Student: A tryptophan sits in a loop at the edge of a mostly helical site on our target, acyl-ACP desaturase from Bacteroidota.

The target sequence: MGTGSDPYRSFVYTSFQELATNVSHRRVASLSKKSGNHLLAKMCGLVAADEARHANAYKHFVTRIFELDPSEMMLAFEDMMKRKIVMPAHFLRESGMKISELWAHFSDAAQRCMVYTTQDYIDILISLIKEWGIEEISGLNNEAEKARDYLMNLPQRLQRLSERIKIPEKQYEFKWLSV

The starting minibinder: DELKKKIKILKSLIKILEKLSKTADDETKKIIKFFIKKNKKMLKIVEKKEKNDDGDDDEKTFEIIDYANINFFFTQFLIFIIQLKQEEKKKKKQ

Predicted structure:
């Protein structure tokens, strides 16, 4: 997990991760139901419901921390986004980061199946910025003001990047995965 | 509680993966066996924590739940993709 100021960074990571897996599981559930796999659909739905409850709880914790310690919470939020948590492989490749072969294959498959996409990553970020009221938080020191500026501009930067990546892609082929 | 639910889901995923392994091609079977091993490891971890859960180590419990949820996504998505691949093969034969 690599979280330096453990509770603050952990709460940001978990808020984002639970939202990402929630949307992913809801979409796998829908696809599984259409394919006739009602057991998998039910299991995905149960996990998604748990993920929604967890995401709401951790988002509320972060809201309270922004009230009590706004500068350090803002720095934690920026730090986790700079670590590119739960980021789709297409974004990671453009940044030059090394990614595990497993994540690369799954992330690309999830994008192709519309289960978890670059747009979903951006939408989750926007929803957290809005939920936590990042633009309106007062009492920030100079470092945290810079962190806020980074976070407020990040969705647009990622949207522009996403539009460039659409390549033809060719991509590599899923040697063990044909979707 | 949440740990007991995770144990139930893990056991179901392992059973499904074992069934899928029997009809998978060699390359897919290797991937399924990797996920069976991962889910069995996760099951042991969650079962140990559930037995020892006294409520004092919430950070450790949180970390275990977080890893379990990530494991669920990879496993459940893999199962969906394998089943989609198998349905494509049935259409080809018809």
């Amino acid at each position: 997990m690599g979280t330096g100021s453990d509770p603050y960074r952990s709460f940001v990571y978990t808020s984002f991760q639970e939202l990402a897996t929630n949307v992913s599981h809801r979409r796998v559930a829908s696809l599984s139901k259409k394919s006739g796999n009602h057991l998998l659909a039910k299991m995905c739905g149960l996990v998604a419901a748990d993920e929604a409850r967890h995401a709401n709880a951790y988002k509320h914790f972060v809201t309270r921390i922004f009230e009590l310690d706004p500068s350090e919470m803002m720095l934690a939020f920026e730090d986790m986004m700079k670590r590119k948590i739960v980021m789709p492989a297409h974004f990671l490749r453009e940044s030059g980061m090394k990614i595990s072969e497993l994540w690369a294959h799954f992330s690309d498959a999830a994008q192709r199946c519309m289960v978890y996409t670059t747009q979903d990553y951006i939408d989750i970020l926007i929803s957290l910025i809005k939920e936590w009221g990042i633009e309106e938080i007062s009492g920030l020191n100079n470092e945290a003001e810079k962190a806020r500026d980074y976070l407020m501009n990040l969705p647009q930067r990622l949207q522009r990047l996403s539009e460039r990546i659409k390549i033809p892609e060719k991509q590599y082929e899923f040697k063990w995965l044909s979707v | 509680d949440e740990l007991k639910k995770k144990i139930k889901i893990l056991k179901s995923l392992i059973k499904i993966l074992e069934k899928l392994s029997k009809t998978a091609d060699d390359e897919t079977k290797k991937i399924i066996k990797f996920f069976i091993k991962k889910n069995k490891k996760m099951l042991k971890i969650v079962e140990k924590k559930e037995k020892n859960d006294d409520g004092d180590d919430d950070e450790k419990t949180f970390e275990i739940i977080d890893y379990a949820n990530i494991n669920f996504f990879f496993t459940q998505f893999l199962i969906f993709i394998i089943q989609l691949k198998q349905e494509e093969k049935k259409k080809k034969k018809q």

How do they meet?

Tutor: That residue, Trp176, touches the binder's second helix, while the third helix supplies most of the interface. Every structure and binding outcome here is a prediction, not a measurement.

Student: Will the target be bound less tightly after F62W/F80I?

Tutor: No, about equally tightly, by prediction. In the third helix, Trp62 keeps target Tyr58 and trades Thr14 for His54. Ile80 loses target Val28 but retains Leu31 and Ser32. Both remain hydrophobic, which may suffice. The starting design stays the running best.

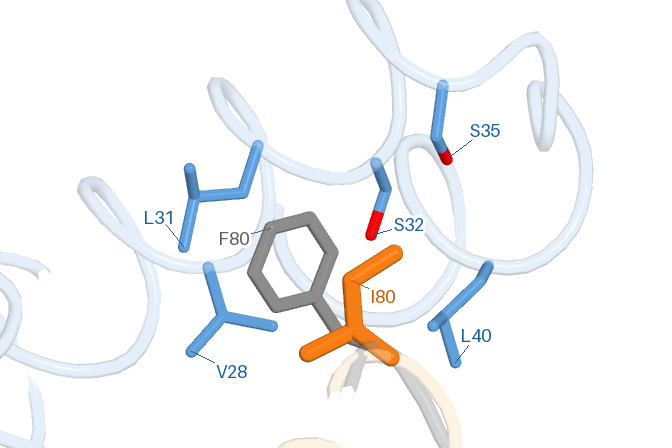
F80I near target Val28, Leu31 and Ser32, with the old side chain gray, the new orange and the target blue. Each close-up shows one of several predicted models, with close polar atoms joined by dashes; the text counts only contacts that most of the models share.

Student: Would you expect L78I/I79L to help engage the target?

Tutor: No, it should hinder engagement. Binder Leu78 and Ile79 rest against target Phe106 and Leu40, but the mutant cannot be placed reliably. Only branching changes, so shape may matter here.

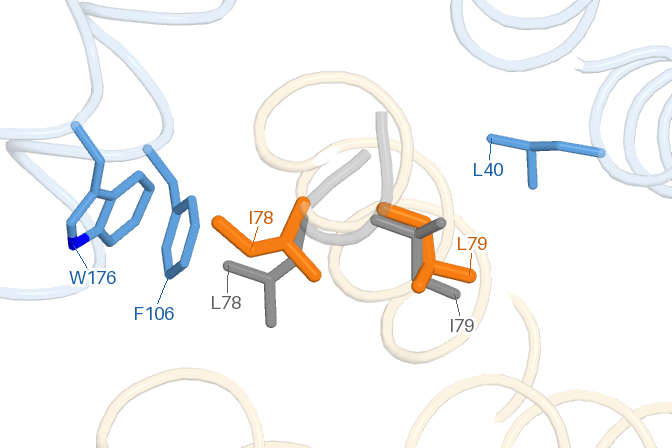
L78I/I79L near target Leu40 and Phe106.

Student: Hypothetically, would F74A/L78Q make binding worse or better?

Tutor: Worse, as modelled, with no dependable pose. Both original residues touch target Phe106, and Phe74 also meets Trp103. Shrinking one while making the other polar plausibly leaves those rings poorly covered.

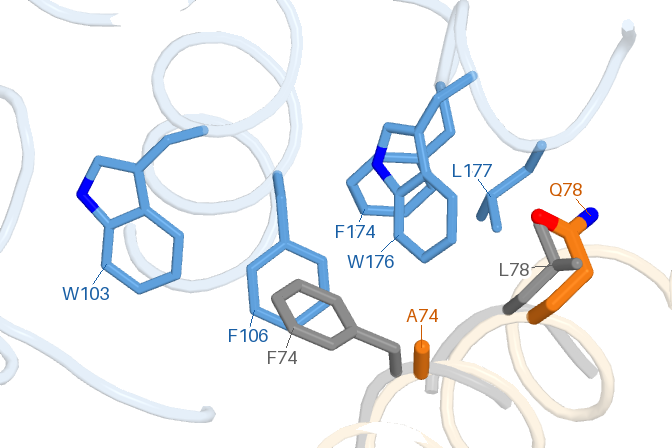
F74A/L78Q near target Trp103 and Phe106.

Student: In what direction, if any, would K6E/Q83E move binding?

Tutor: Downward, by prediction, and the pose becomes uncertain. First-helix Lys6 forms a salt bridge with target Asp50, which glutamate would probably repel. Gln83's hydrogen bond to target Asn37 could also suffer.

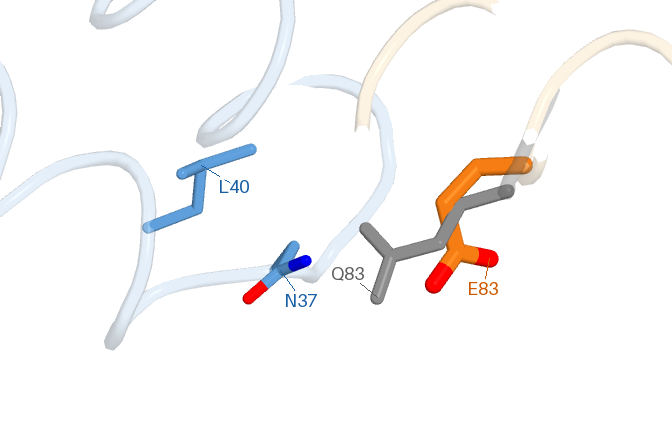
Q83E, laid onto the earlier pose, near target Asn37 and Leu40.

Student: Is binding lost with E2M/F73L?

Tutor: No, it's predicted to be roughly preserved, so the running best stands. Met2 gives up the hydrogen bond to target His54. Leu73 exchanges target Val115 for Thr21 and His25 and keeps Ser24, suggesting that a ring is optional.

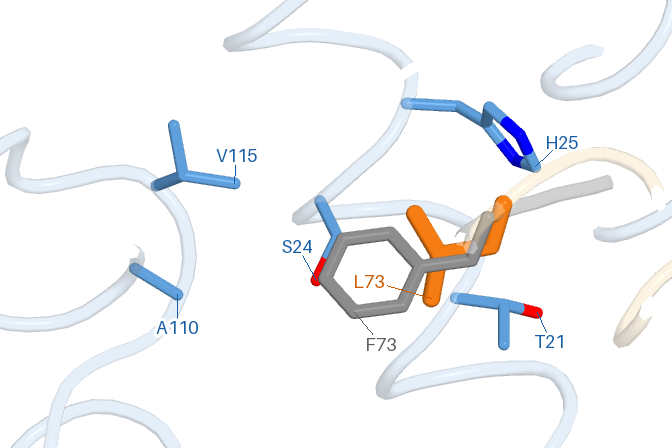
F73L near target Thr21, Ser24, His25 and Val115.

Student: Will the target be held less tightly after D25G/F62M/Q76S?

Tutor: No, more tightly in the prediction, making this the running best. Loop residue Gly25 grazes target Ser178, and Met62 moves from target Thr14 and Tyr58 to His54. Ser76 loses glutamine's hydrogen bond to target His25 and most packing on Leu40 and Cys44. Meanwhile binder Phe72 gains His25 and Met43, and Thr28 gains Leu177. Smaller side chains may let neighbors settle closer, though no substitution can be credited alone.

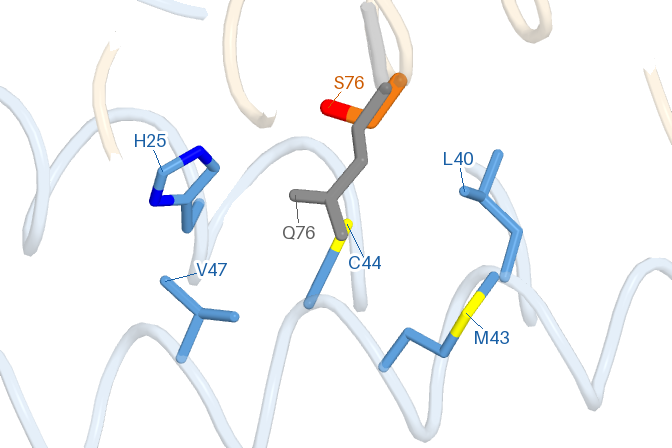
Q76S near target His25, Leu40 and Cys44.

Student: Would you expect I65Q/F77Y to help?

Tutor: No, it should hinder engagement greatly, leaving no trustworthy pose. Ile65 only brushes target His54, whereas Phe77 nestles among target Phe106, Ala109, Ala110 and Val115. That nonpolar pocket may reject a hydroxyl.

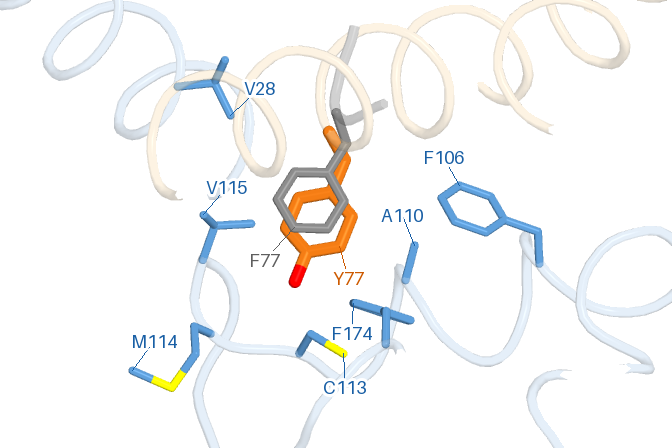
F77Y near target Phe106, Ala110 and Val115.

Student: Hypothetically, is T28M/I81D worse or better?

Tutor: Worse, as computed. In the second helix, Met28 loses threonine's packing on target Leu177 and its hydrogen bonds with Ser178. Asp81 abandons target Phe174 and Leu177, merely skimming Arg112. A charge seems ill suited to this greasy loop.

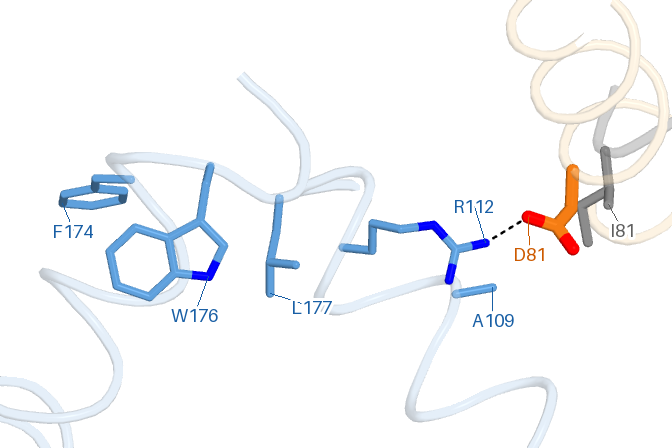
I81D near target Arg112, Phe174 and Leu177.

Student: Which way would F77R/I81L/I82V move binding?

Tutor: Far downward, by prediction, with no reliable placement. The substitutions at 81 and 82, beside target Leu177, are conservative. Arg77 is the likelier cause, since its pocket is nonpolar.

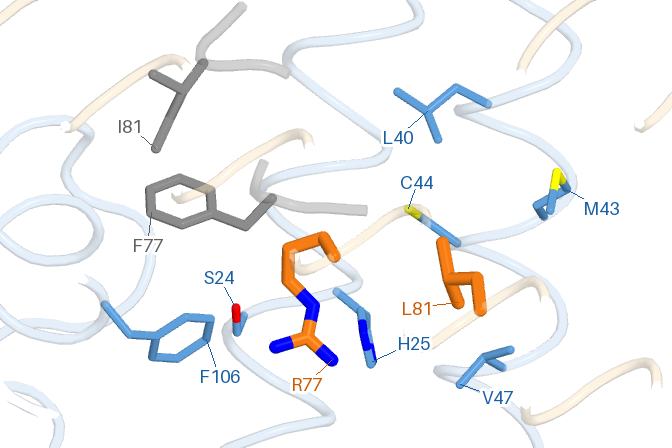
F77R/I81L with target residues including His25, Leu40 and Phe106.

Student: Is binding lost with D66Q/E87Q?

Tutor: No, a gain is predicted, and both substitutions carry forward. Asp66 sits near the like charge of target Glu18, whereas Gln66 hydrogen-bonds to Thr14. Position 87, previously without steady contact, now bonds to target Ser35's backbone. Amides plausibly keep polarity while easing repulsion.

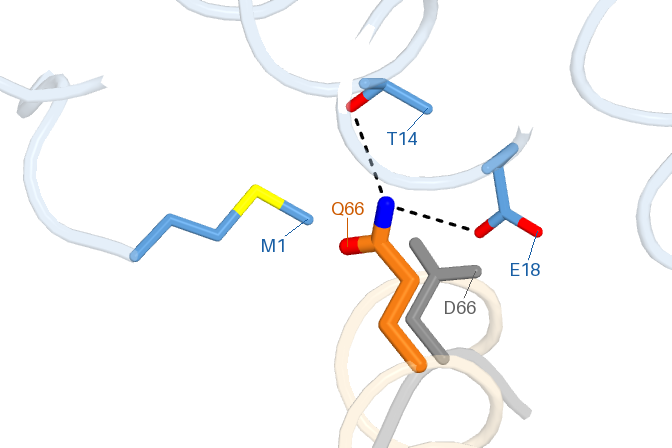
D66Q near target Thr14 and Glu18.

Student: Will the target be bound less tightly after L13K/Q66S?

Tutor: Yes, much less tightly as modelled, and the pose is uncertain. Lysine replaces a first-helix leucine lying against nonpolar target Met43, and serine may be too short to reach target Thr14.

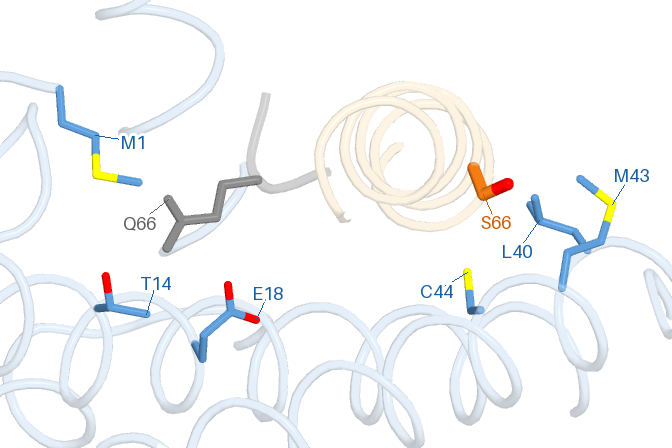
Q66S, laid onto the earlier pose, near target Thr14 and Glu18.

Student: Would you expect F73I/F77A to help?

Tutor: No, it should hinder engagement severely. Ile73 keeps target Ser24 and His25 but loses Val115 and the backbone hydrogen bond to His25. Ala77 only grazes target Phe106. Since position 73 tolerates leucine, the emptied pocket at 77 looks the bigger problem.

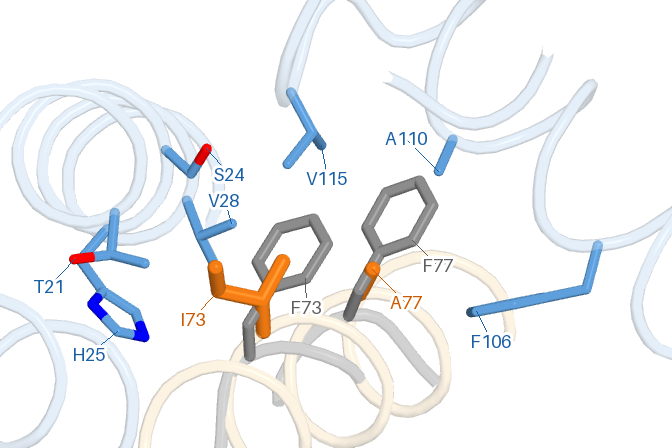
F73I/F77A near target Ser24, His25, Phe106 and Ala110.

Student: Hypothetically, would A24Y/G25L be worse or better?

Tutor: Worse, by prediction. Gly25's backbone hydrogen bond with target Ser178 disappears, and neither new side chain finds a steady partner. The binder's loop may need glycine's flexibility.

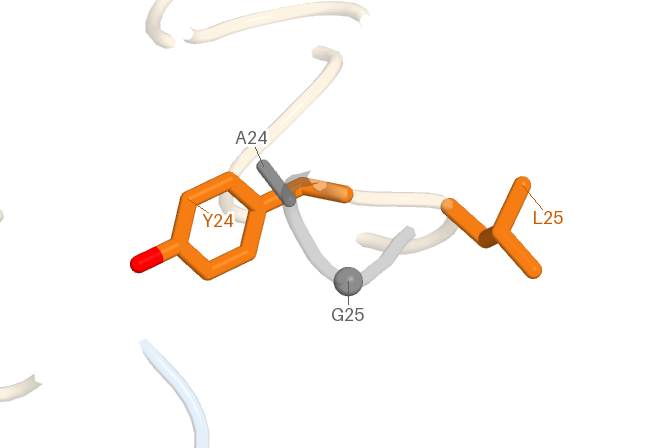
A24Y/G25L, with the old binder laid onto the new pose and no target residue close enough to draw.

Student: In what direction would I9M/F74G move binding?

Tutor: Predicted binding stays about level, and the running best is unchanged. Gly74 nearly loses target Phe106, while first-helix Met9 packs against target Met43, Leu46 and Val47, reaching further than isoleucine. The gain may offset the loss, or Phe74 may be dispensable, pointing to L78Q in the earlier decline.

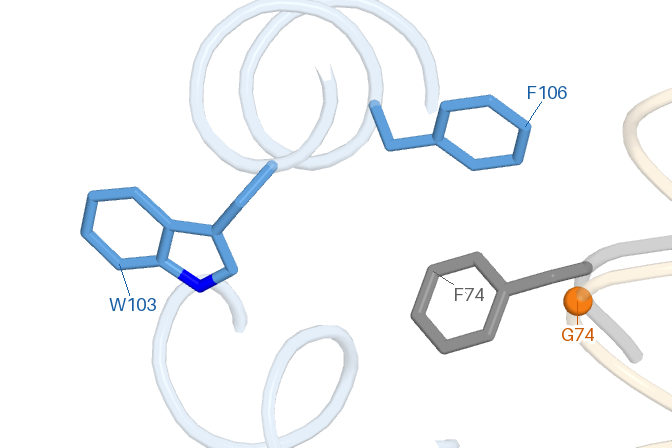
F74G near target Trp103 and Phe106.

Student: Is binding lost with E59R/F72W?

Tutor: Yes, predicted binding declines. Arg59 adds a hydrogen bond to target Gly4's backbone, but Trp72 keeps only Val47, losing target His25, Met43 and Cys44. The larger ring probably fits poorly.

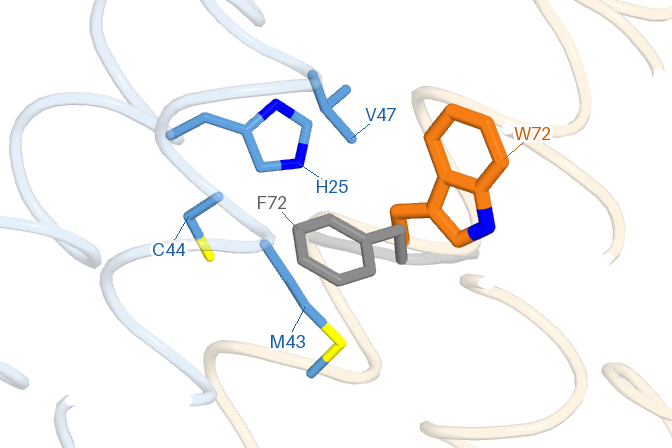
F72W near target His25, Met43, Cys44 and Val47.

Student: Will the target be held less tightly after F72T/F73N?

Tutor: Yes, less tightly, as computed. Thr72 just brushes target His25 and Val47, and Asn73 retains His25 but loses Ser24 and Val115. Small polar groups apparently cannot replace this hydrophobic bulk.

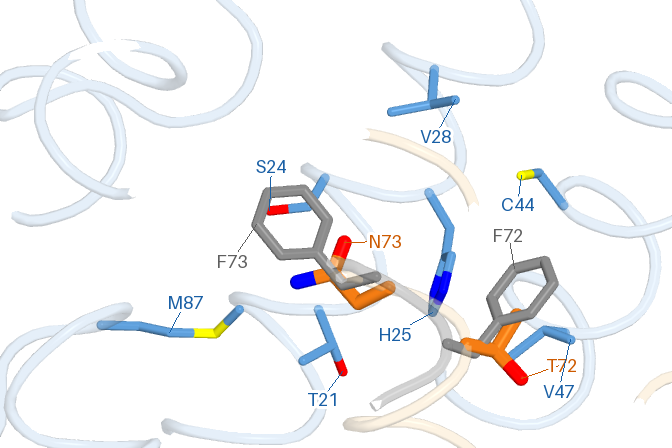
F72T/F73N near target Ser24, His25, Cys44 and Val47.

Student: Would you expect F77L/L84I to help?

Tutor: Yes, it should help, and it becomes the running best. Leu77 keeps target Phe106, Ala109 and Ala110 while losing Cys113 and Val115. Ile84 gains target Tyr172, where leucine has no steady contact. The pocket seems to accept a sizable hydrophobe without a ring, though either substitution could supply the gain.

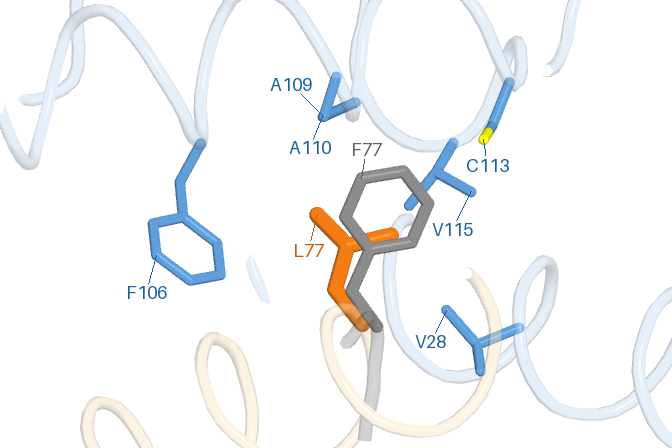
F77L near target Phe106, Ala109 and Ala110.

Student: Hypothetically, would K5R/N69E be worse or better?

Tutor: Better, by prediction, so both are kept. Arg5 preserves the salt bridge to target Asp50 and adds packing on Leu46. Glu69 gains a hydrogen bond to target His54 but sits near negatively charged Glu18 and Glu51. The new contacts may outweigh that repulsion.

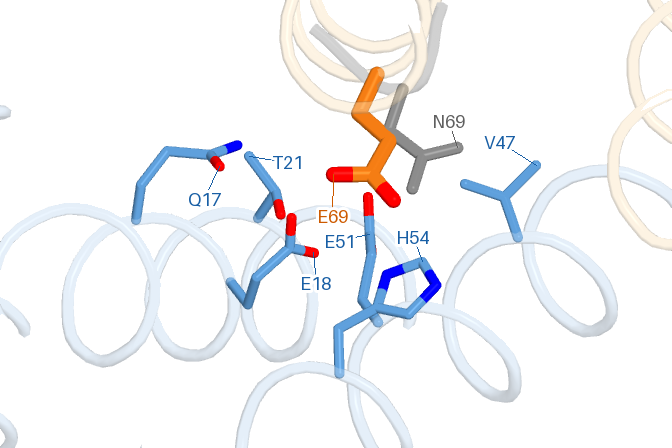
N69E near target Glu18, Glu51 and His54.

Student: Which design is best overall?

Tutor: This one, carrying K5R/D25G/F62M/D66Q/N69E/Q76S/F77L/L84I/E87Q. It is predicted to bind far better than the start, with a confidently modelled interface.

Its sequence: DELKRKIKILKSLIKILEKLSKTAGDETKKIIKFFIKKNKKMLKIVEKKEKNDDGDDDEKTMEIIQYAEINFFFTSLLIFIIQIKQQEKKKKKQ

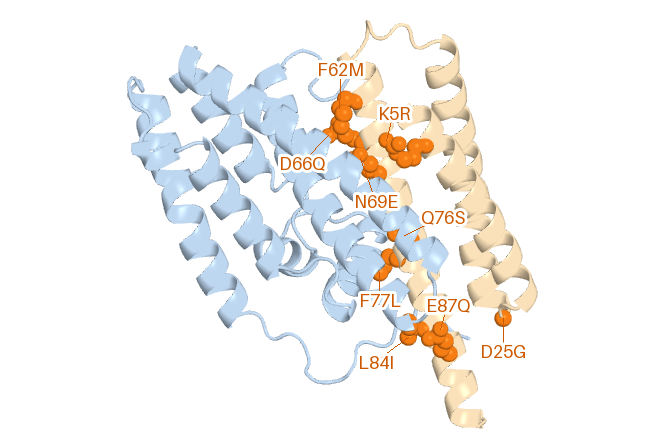
The final complex, with the target pale blue, the binder pale orange and changed side chains as orange spheres.

Student: What does this target want from a binder?

Tutor: The predictions favor a hydrophobic third-helix face: phenylalanine at 72 against target Met43 and Val47, phenylalanine or leucine at 73 and 77, and Leu78 and Ile81 toward target Phe106 and Phe174. Positions 62, 74 and 80 look more forgiving.

Around that face, they favor positive residues at 5 and 6 near target Asp50, glutamines at 66, 83 and 87, Glu69 toward target His54, a small residue at 76, and Gly25 and Thr28 beside the target's terminal loop.

They disfavor charges at 13, 77 or 81, tyrosine or alanine at 77, tryptophan or threonine at 72, and bulk at 24 and 25. Because the substitutions come in groups, each individual preference remains an inference.